# A nanobody against a phage gp6-like connector protein

The surface this nanobody covers is mostly helical, with hydrophobic side chains lying among acidic ones, and it extends onto a loop that presents an aspartate and a phenylalanine. It belongs to a phage gp6-like head-tail connector protein from Bacillales.

Target sequence: MSSLENVKLILDLFNCNETEEQLINLYLSRAANFVKNYCQIIDIPENLTSVIEDIAVIKYQLRGVEGIKSEGKGSLSESYIDSLPLDIIQQLDAHKDDRMVDIV

Starting nanobody: EVQLVESGGGVVQPGGSLRLSCAASGFTSTFDIMYWYRQAAGIERELIASIRRDGSTKYVDSVKGRFTISRDNSENTMYLQMNSLRAEDTGLYYCAAAGKTSHSFFSRANYWGQGTLVTVSS

In silico complex, binder last:
């Protein structure tokens, strides 16, 4: 199943219109960009897909109002991290640690 | 080791009724959410109803008022009562369930049944 369909199921969203799906895709895109920057990677590996989906769900739920969230300040670094559960951050940190194995 | 098994499918005339069941085996916890999906030939699988552990339900518009989802949390069993069946309800009906895994923060629909065939024809 696609990430859009997974997020819709987690959020229990039936009868989504095109606008609502575009909003979910926006949250997925923002979560993917955050993960790329946090983990310092270019391409999203498959094992991080569920983390990105979880972040998108969390951000969607915490804002409570579709399409009016303000992220006008360092949203990917400071504001964005503040609302993420420790479990999510620990998963990202574990992925970064695994990728550091070849340090001379 | 976790298995979902659907039953109750069959052939029925338009306007008829069927009751589908979904029983879980190999799982000792209560699922957070259970779902019914259906798939007509040549069409994508479609979500039609969900029921949460607390009994709250949702339906796609095409089945509202005709289908009723229910569950028995103590047996991890779910049901779908289908009334006023139409030809467009014909398809393979799947049970799915979402439980927690060590790998994800939210429960996902990781468990799927094989499907039970419902045919509505005159």
């Amino acid at each position: 199943m696609s990430s859009l369909e997974n997020v819709k199921l987690i959020l229990d969203l039936f009868n989504c219109n095109e606008t609502e799906e575009q909003l979910i895709n926006l949250y997925l895109s923002r979560a993917a960009n955050f993960v790329k920057n946090y983990c310092q990677i270019i391409d999203i590996p498959e094992n991080l897909t569920s983390v990105i989906e979880d972040i998108a769900v969390i951000k969607y739920q915490l804002r409570g109002v579709e399409g009016i969230k303000s992220e006008g300040k360092g949203s990917l670094s400071e504001s964005y991290i503040d609302s993420l559960p420790l479990d999510i951050i620990q998963q990202l940190d574990a992925h970064k640690d695994d990728r550091m194995v070849d340090i001379v | 080791e976790v298995q979902l098994v659907e039953s109750g499918g069959g052939v029925v005339q338009p306007g008829g009724s069927l009751r589908l069941s979904c029983a879980a085996s190999g799982f000792t916890s209560t699922f957070d959410i259970m779902y019914w999906y259906r798939q007509a030939a040549g069409i994508e699988r479609e979500l039609i109803a969900s029921i949460r552990r607390d009994g709250s339900t949702k339906y796609v518009d095409s089945v509202k008022g005709r289908f009723t989802i229910s569950r028995d949390n103590s047996e991890n069993t779910m049901y779908l009562q289908m009334n006023s069946l139409r030809a467009e309800d014909t398809g393979l009906y799947y049970c799915a369930a979402a439980g927690k895994t060590s790998h994800s923060f939210f429960s996902r629909a990781n468990y799927w049944g094989q499907g039970t065939l419902v045919t509505v024809s005159s």

Residues are numbered sequentially along each chain, without an antibody numbering scheme. Every structure and outcome here reflects how a computer model sees the interface, and none comes from a laboratory measurement.

At the start, the binder's CDR3 loop lays Phe105, Phe106 and Arg108 against the helices, while Ser50, Arg52 and Lys58 of its CDR2 meet the target loop carrying Asp12 and Phe14. Each step alters the baseline, meaning the best design so far, and is compared with it.

## CDR3 against the helices

What happens with arginine in place of the binder's Phe106? The predicted effect is strongly negative. The phenylalanine rests against target Ile10, Asp54, Val57 and Ile58, whereas the arginine variant cannot be placed reliably. Although an aspartate is nearby, the patch is mostly hydrophobic and probably makes a poor home for a charge.

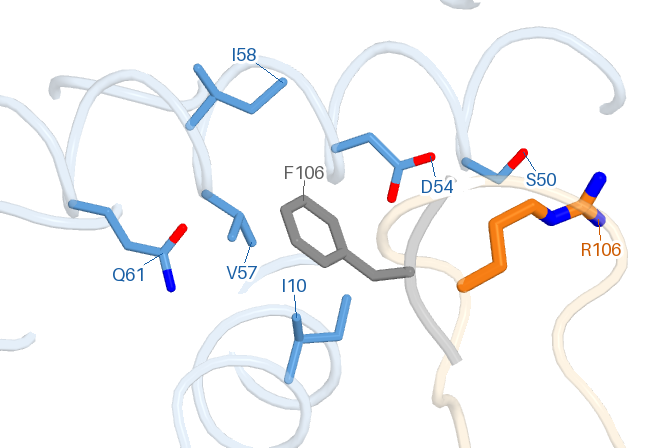
Arginine (orange) in place of binder Phe106 (gray), with target residues including Ile10, Asp54, Val57 and Ile58 in blue. In every panel, a dashed line is a polar contact in that particular model; only those that persist from model to model count as bonds in the text.

How does tyrosine fare in place of the same Phe106? It scores far below the baseline, and its binding position is uncertain. Tyrosine keeps the ring and adds only a hydroxyl, which suggests that the patch around target Val57 and Ile58 lacks either room or a hydrogen-bond partner for that group.

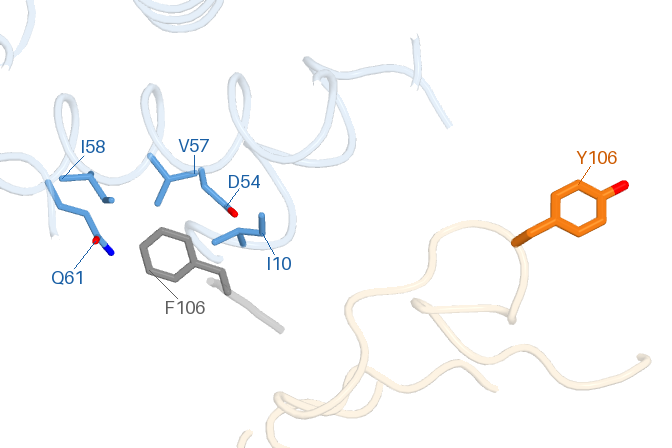
Tyrosine in place of binder Phe106, overlaid on the earlier design's pose beside target Ile10, Val57 and Ile58.

What about threonine in place of binder Ser50, with leucines in place of both Phe105 and Phe106? The modelled interface deteriorates sharply. In the baseline, Ser50 hydrogen-bonds to target Asp12, and Phe105 lies against target Asp54, Ile58, Pro85 and Ile88. The variant has no dependable arrangement. Leucines may cover these surfaces less fully than rings do, though no single substitution can be blamed.

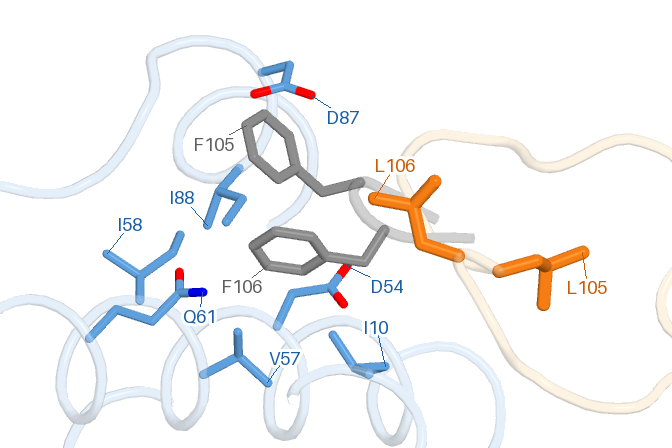
Leucines in place of binder Phe105 and Phe106, with target Ile10, Asp54, Ile58 and Ile88.

Suppose the binder takes isoleucine in place of Lys58, leucine in place of Tyr59 and isoleucine in place of Phe106: what follows? The combination is predicted to weaken binding greatly, and the docking becomes unclear. Lys58 had lain against target Asp12 and Phe14 and bonded to the Asp12 backbone, while Tyr59 only grazed that loop. Disturbing CDR2 and CDR3 together leaves the cause unresolved.

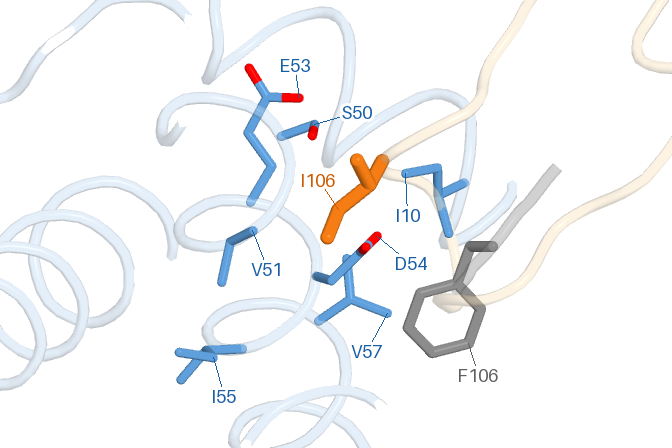
Isoleucine in place of binder Phe106, superimposed on the earlier pose near target Ile10, Asp54 and Val57.

## The Asp12 loop and the middle of CDR3

Does lysine in place of Arg52, in the binder's CDR2, make a difference? The predicted effect is about neutral, and arginine stays. Both residues form a salt bridge with target Asp12, so either positively charged side chain seems able to serve here.

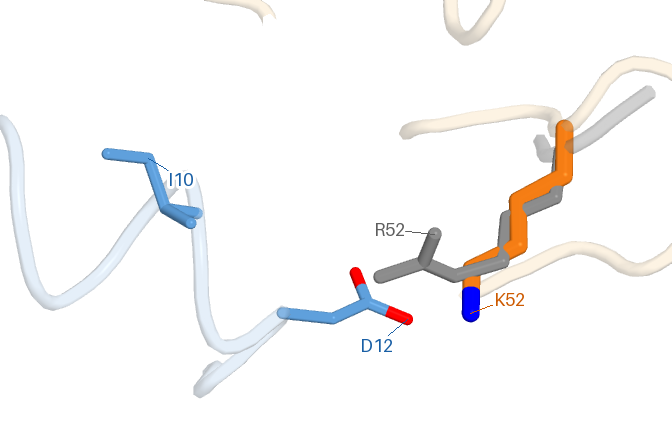
Lysine in place of binder Arg52, with target Ile10 and Asp12.

What comes of asparagine in place of binder Lys58, leucine in place of His103 and serine in place of Phe105? This variant scores far below the baseline and has no trustworthy placement. His103 only brushed target Ser50 and Gln91, whereas Phe105 covered a hydrophobic surface that a small polar serine could hardly fill. The missing ring is a plausible cause, but it is not tested alone.

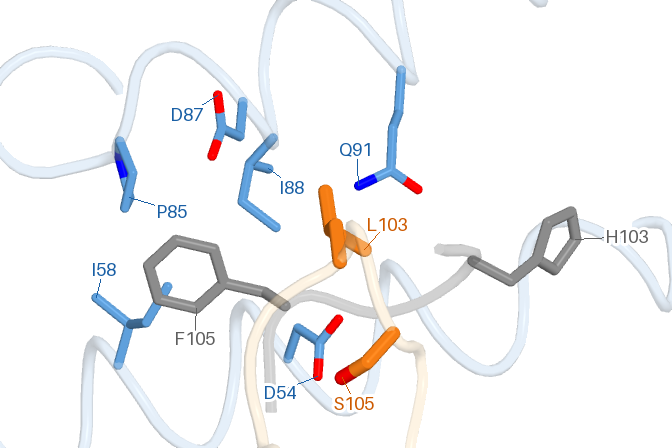
Serine in place of binder Phe105 and leucine in place of His103, overlaid on the earlier pose with target Asp54, Pro85, Ile88 and Gln91.

And proline in place of Ser107, in the binder's CDR3? The modelled interface improves, and Pro107 enters the baseline. Like serine, it only skims target Ile10, and the neighbouring binder Arg108 even stops packing against target Ser50, so the contacts do not explain the gain. Proline restricts the backbone and may steady the loop in a useful shape.

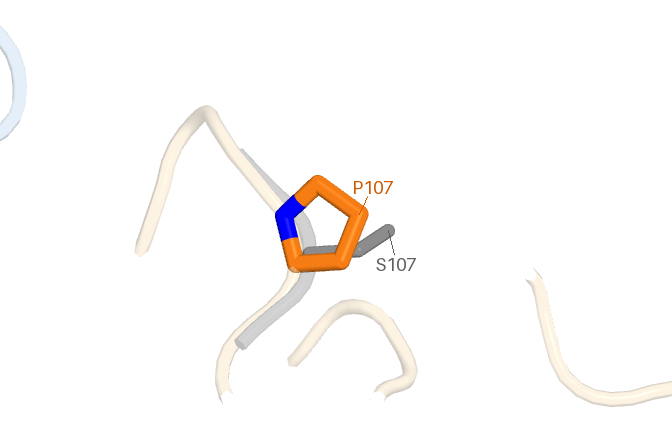
Proline in place of binder Ser107, with no target residue near enough to be drawn.

With that proline present, what does leucine do in place of binder Phe106? It is predicted to weaken binding severely. Phe106 covers target Ile10, Val57 and Ile58, and its backbone now hydrogen-bonds to target Asp54, but with leucine no clear binding mode emerges. Hydrophobic character alone appears insufficient at this position.

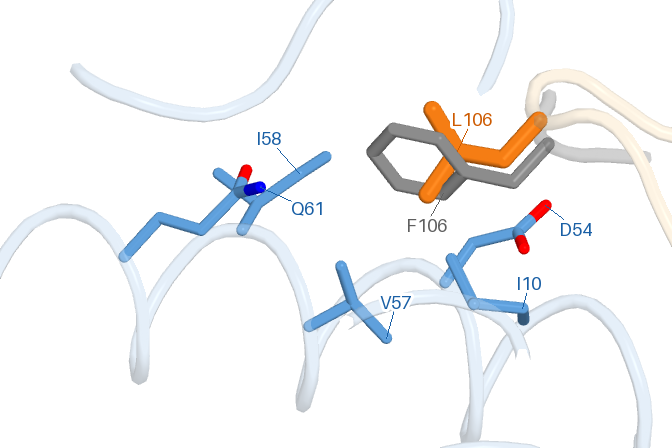
Leucine in place of binder Phe106, with target Ile10, Asp54, Val57 and Ile58.

How does the binder respond to threonine in place of Ser104, histidine in place of Phe105 and asparagine in place of Arg108? The predicted effect is strongly negative, leaving the complex poorly defined. Arg108 had formed salt bridges with target Glu53 and Asp54, which neutral asparagine cannot do. Histidine is also more polar than the ring that lay on target Pro85 and Ile88. Any of the three substitutions may contribute.

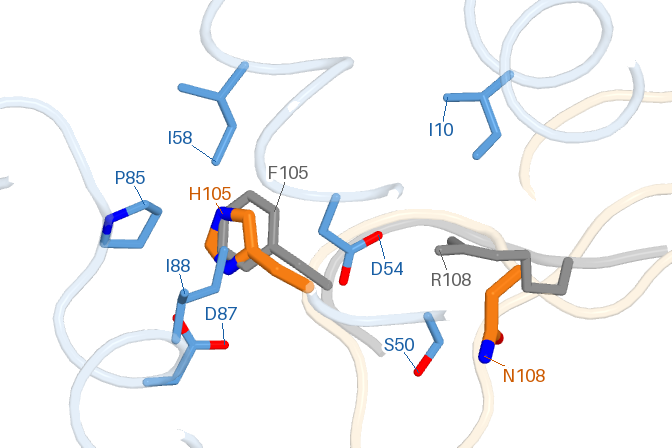
Histidine in place of binder Phe105 and asparagine in place of Arg108, with target Ile10, Ser50, Asp54 and Ile88.

## CDR2 beside the target's Phe14

What is the effect of tryptophan in place of the binder's Ser50? The design scores below the baseline. In that baseline the serine simply rests against target Phe14, while tryptophan contacts both Phe14 and Asp12 and hydrogen-bonds to the latter. Elsewhere, binder Lys58 gains a salt bridge to target Asp12, and binder Val60 and Arg108 reach target Phe14 and Asn6, respectively. These added contacts do not account for the decline; perhaps fitting so bulky a ring carries a cost.

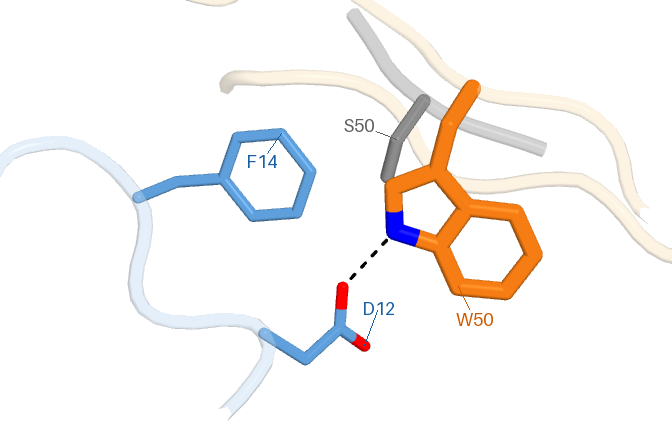
Tryptophan in place of binder Ser50, with target Asp12 and Phe14.

What if the binder has asparagines in place of Ser50 and Lys58, and glycine in place of His103? The set is predicted to strengthen binding, and all three are carried forward. Both asparagines hydrogen-bond to target Asp12 and lie against Phe14, while Gly103 retains the backbone hydrogen bond that histidine made to target Ser50. Binder Val60 also meets target Phe14, and binder Phe105 reaches target Asp87. Compact amides plausibly suit the aspartate, but the credit belongs to the group.

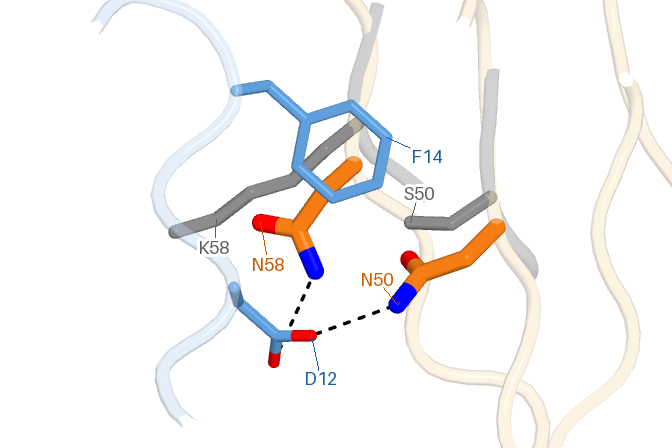
Asparagines in place of binder Ser50 and Lys58, with target Asp12 and Phe14.

## CDR3 around the target's Asp54

What does glutamine do in place of binder Ser104? The modelled interface deteriorates greatly, with no reliable fit to the target. Serine makes only glancing contact with target Ser50, Asp54 and Gln91, so lost contacts hardly explain this. A longer side chain may crowd the site or alter the loop's shape.

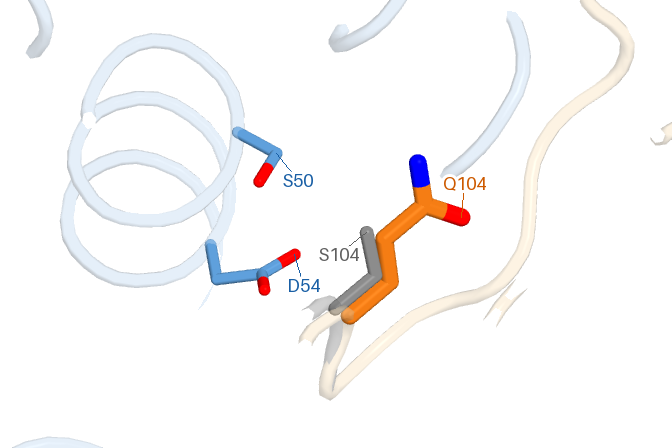
Glutamine in place of binder Ser104, with target Ser50 and Asp54.

Where does the binder stand with histidine in place of Asn50, glycine in place of Pro107 and asparagine in place of Arg108? It scores far below the baseline, and its position is unresolved. The substitutions remove an amide that bonded to target Asp12, a backbone restraint, and the charge that paired with target Glu53 and Asp54. Their individual costs cannot be separated.

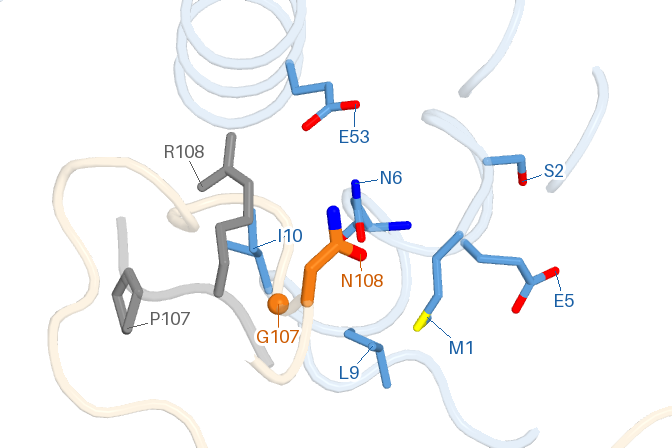
Asparagine in place of binder Arg108 and glycine in place of Pro107, laid over the earlier pose near target Asn6, Leu9, Ile10 and Glu53.

How about isoleucine alone in place of binder Phe106? The predicted effect is heavily negative. The ring's packing on target Ile10, Val57 and Ile58 gives way to an uncertain docking. Isoleucine is shorter and branches close to the backbone, so it probably cannot fill the same space.

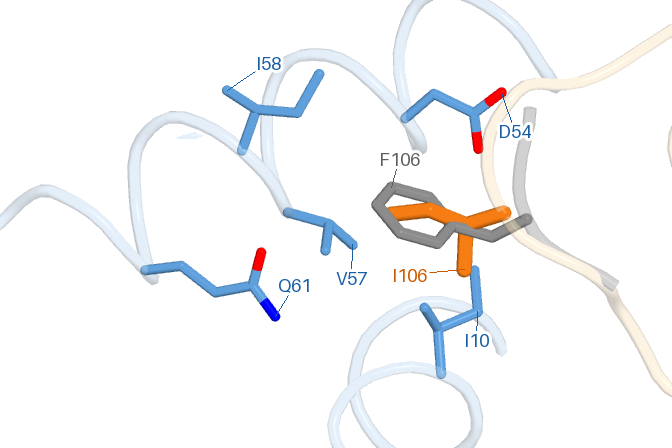
Isoleucine in place of binder Phe106, with target Ile10, Asp54, Val57 and Ile58.

Now that CDR2 carries its asparagines, how does leucine fare in place of binder Phe106? It again scores far below the baseline, with no well-defined complex. The intervening substitutions apparently do not make up for taking the ring off the target's hydrophobic patch.

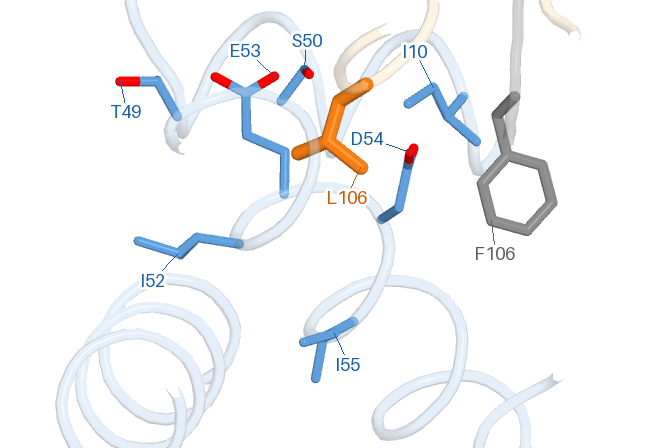
Leucine in place of binder Phe106, superimposed on the earlier pose beside target Ile10, Ser50, Glu53 and Asp54.

What results from phenylalanine in place of binder Ser29, with serines in place of Asn50 and Phe105? Together they are predicted to weaken binding greatly. Position 29, in CDR1, makes no lasting target contact either way, and the serine at 50 still engages target Asp12 and Phe14. Ser105 keeps the backbone bond to target Asp54 but loses the packing on Pro85, Asp87 and Ile88.

Farther off, binder Asn58 gains a bond to the target Asp12 backbone, but the binder loses the Arg52 salt bridge, the Val60 packing and the Gly103 hydrogen bond. The local losses point toward position 105, although that remains an inference.

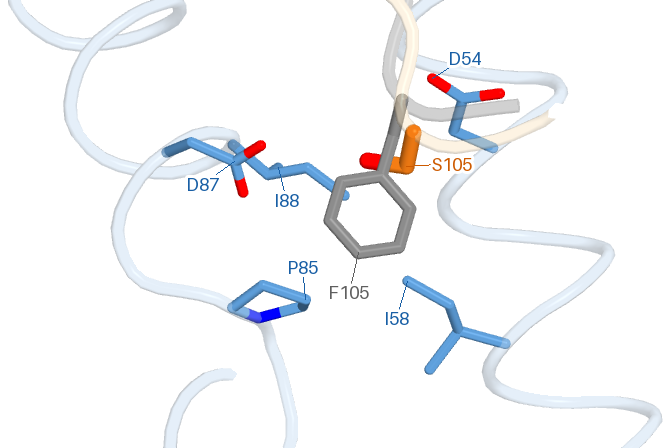
Serine in place of binder Phe105, with target Asp54, Pro85, Asp87 and Ile88.

## The target's first helix and neighbouring patches

What happens with isoleucine in place of Ala109, in the binder's CDR3? The predicted effect is positive, and Ile109 joins the baseline. Alanine had no consistent contact with the target, whereas isoleucine reaches target Leu9. The larger hydrophobic side chain probably extends the packing that binder Tyr35 and Leu47 provide around that leucine.

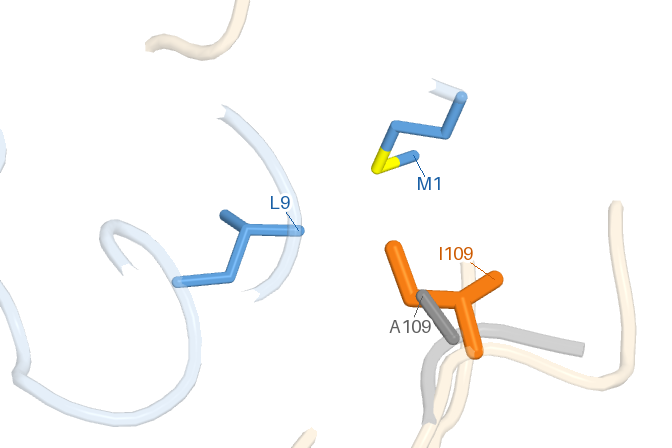
Isoleucine in place of binder Ala109, with target Met1 and Leu9.

And what of leucine in place of binder Gly103, tyrosine in place of Ser104 and serine in place of Phe105? The modelled interface deteriorates severely, and the binder cannot be positioned with confidence. Small residues beside target Ser50 become bulky, while the ring covering target Ile58, Pro85 and Ile88 disappears. Crowding, lost packing or both could be responsible.

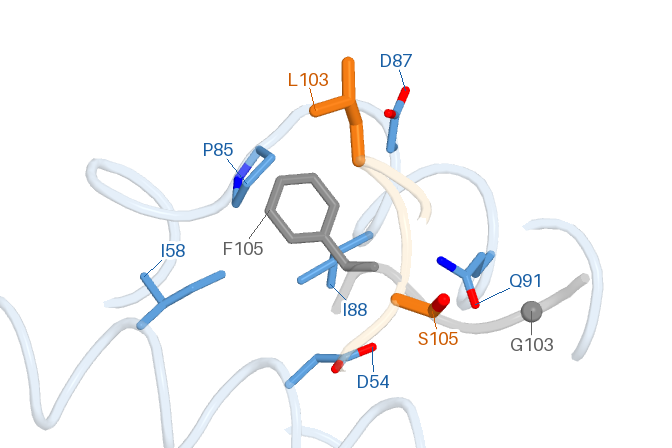
Serine in place of binder Phe105 and leucine in place of Gly103, overlaid on the earlier pose with target Asp54, Pro85, Ile88 and Gln91.

What does aspartate do in place of binder Phe106? It scores far below the baseline. The nanobody adopts a different pose, in which Asp106 has no stable contact with the target. A short acid cannot reproduce the ring's packing on target Ile10, Val57 and Ile58, and target Asp54 would probably repel it.

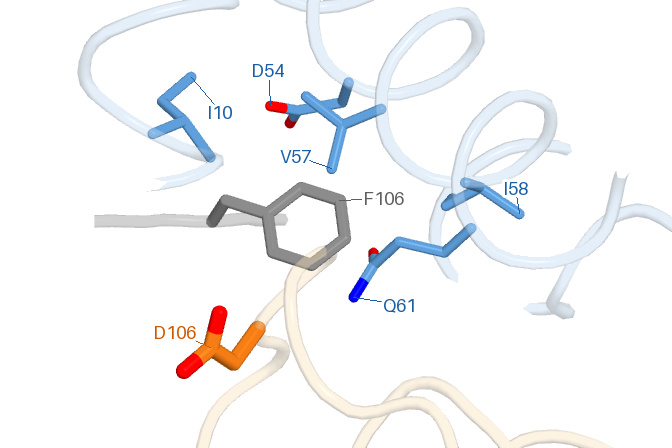
Aspartate in place of binder Phe106, with target Ile10, Asp54, Val57 and Ile58.

## The whole interface

The best design overall carries Asn50, Asn58, Gly103, Pro107 and Ile109. It scores far above the starting nanobody, and its interface is predicted with confidence.

Final sequence: EVQLVESGGGVVQPGGSLRLSCAASGFTSTFDIMYWYRQAAGIERELIANIRRDGSTNYVDSVKGRFTISRDNSENTMYLQMNSLRAEDTGLYYCAAAGKTSGSFFPRINYWGQGTLVTVSS

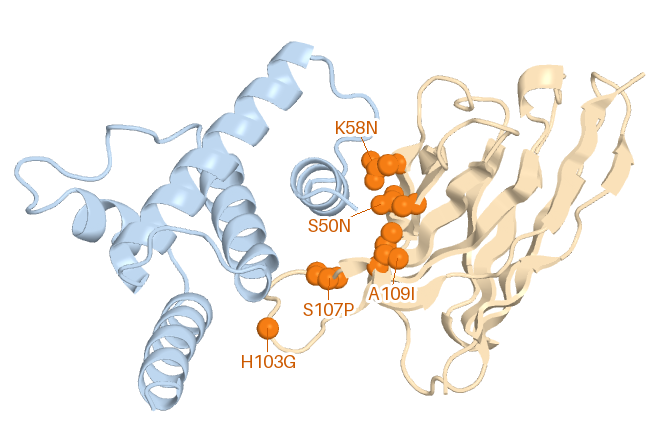
The whole final complex, with the target in pale blue, the binder in pale orange and the side chains that differ from the start as orange spheres.

On the helices, the predictions most clearly favour phenylalanine at binder position 106, against target Ile10, Val57 and Ile58. They also favour keeping binder Phe105 over target Pro85 and Ile88, and binder Arg108 beside target Glu53 and Asp54, although those two are only ever replaced alongside other residues. Around this core, they prefer proline at 107, a small serine at 104, and a hydrophobic isoleucine at 109 to reach target Leu9.

At the target's Asp12 and Phe14 loop, the favoured binder offers a positive charge at 52, from arginine or lysine, and compact hydrogen-bonding asparagines at 50 and 58, supported as a set with Gly103. Binder Tyr35, Leu47 and Val60 surround target Phe14, while binder Tyr59 and Asp61 hydrogen-bond to target Asn15.

The predictions argue against giving the binder a charged, aliphatic or hydroxyl-bearing side chain at 106, glutamine at 104 or tryptophan at 50, and against combinations that give up the phenyl ring at 105 or the positive charge at 108.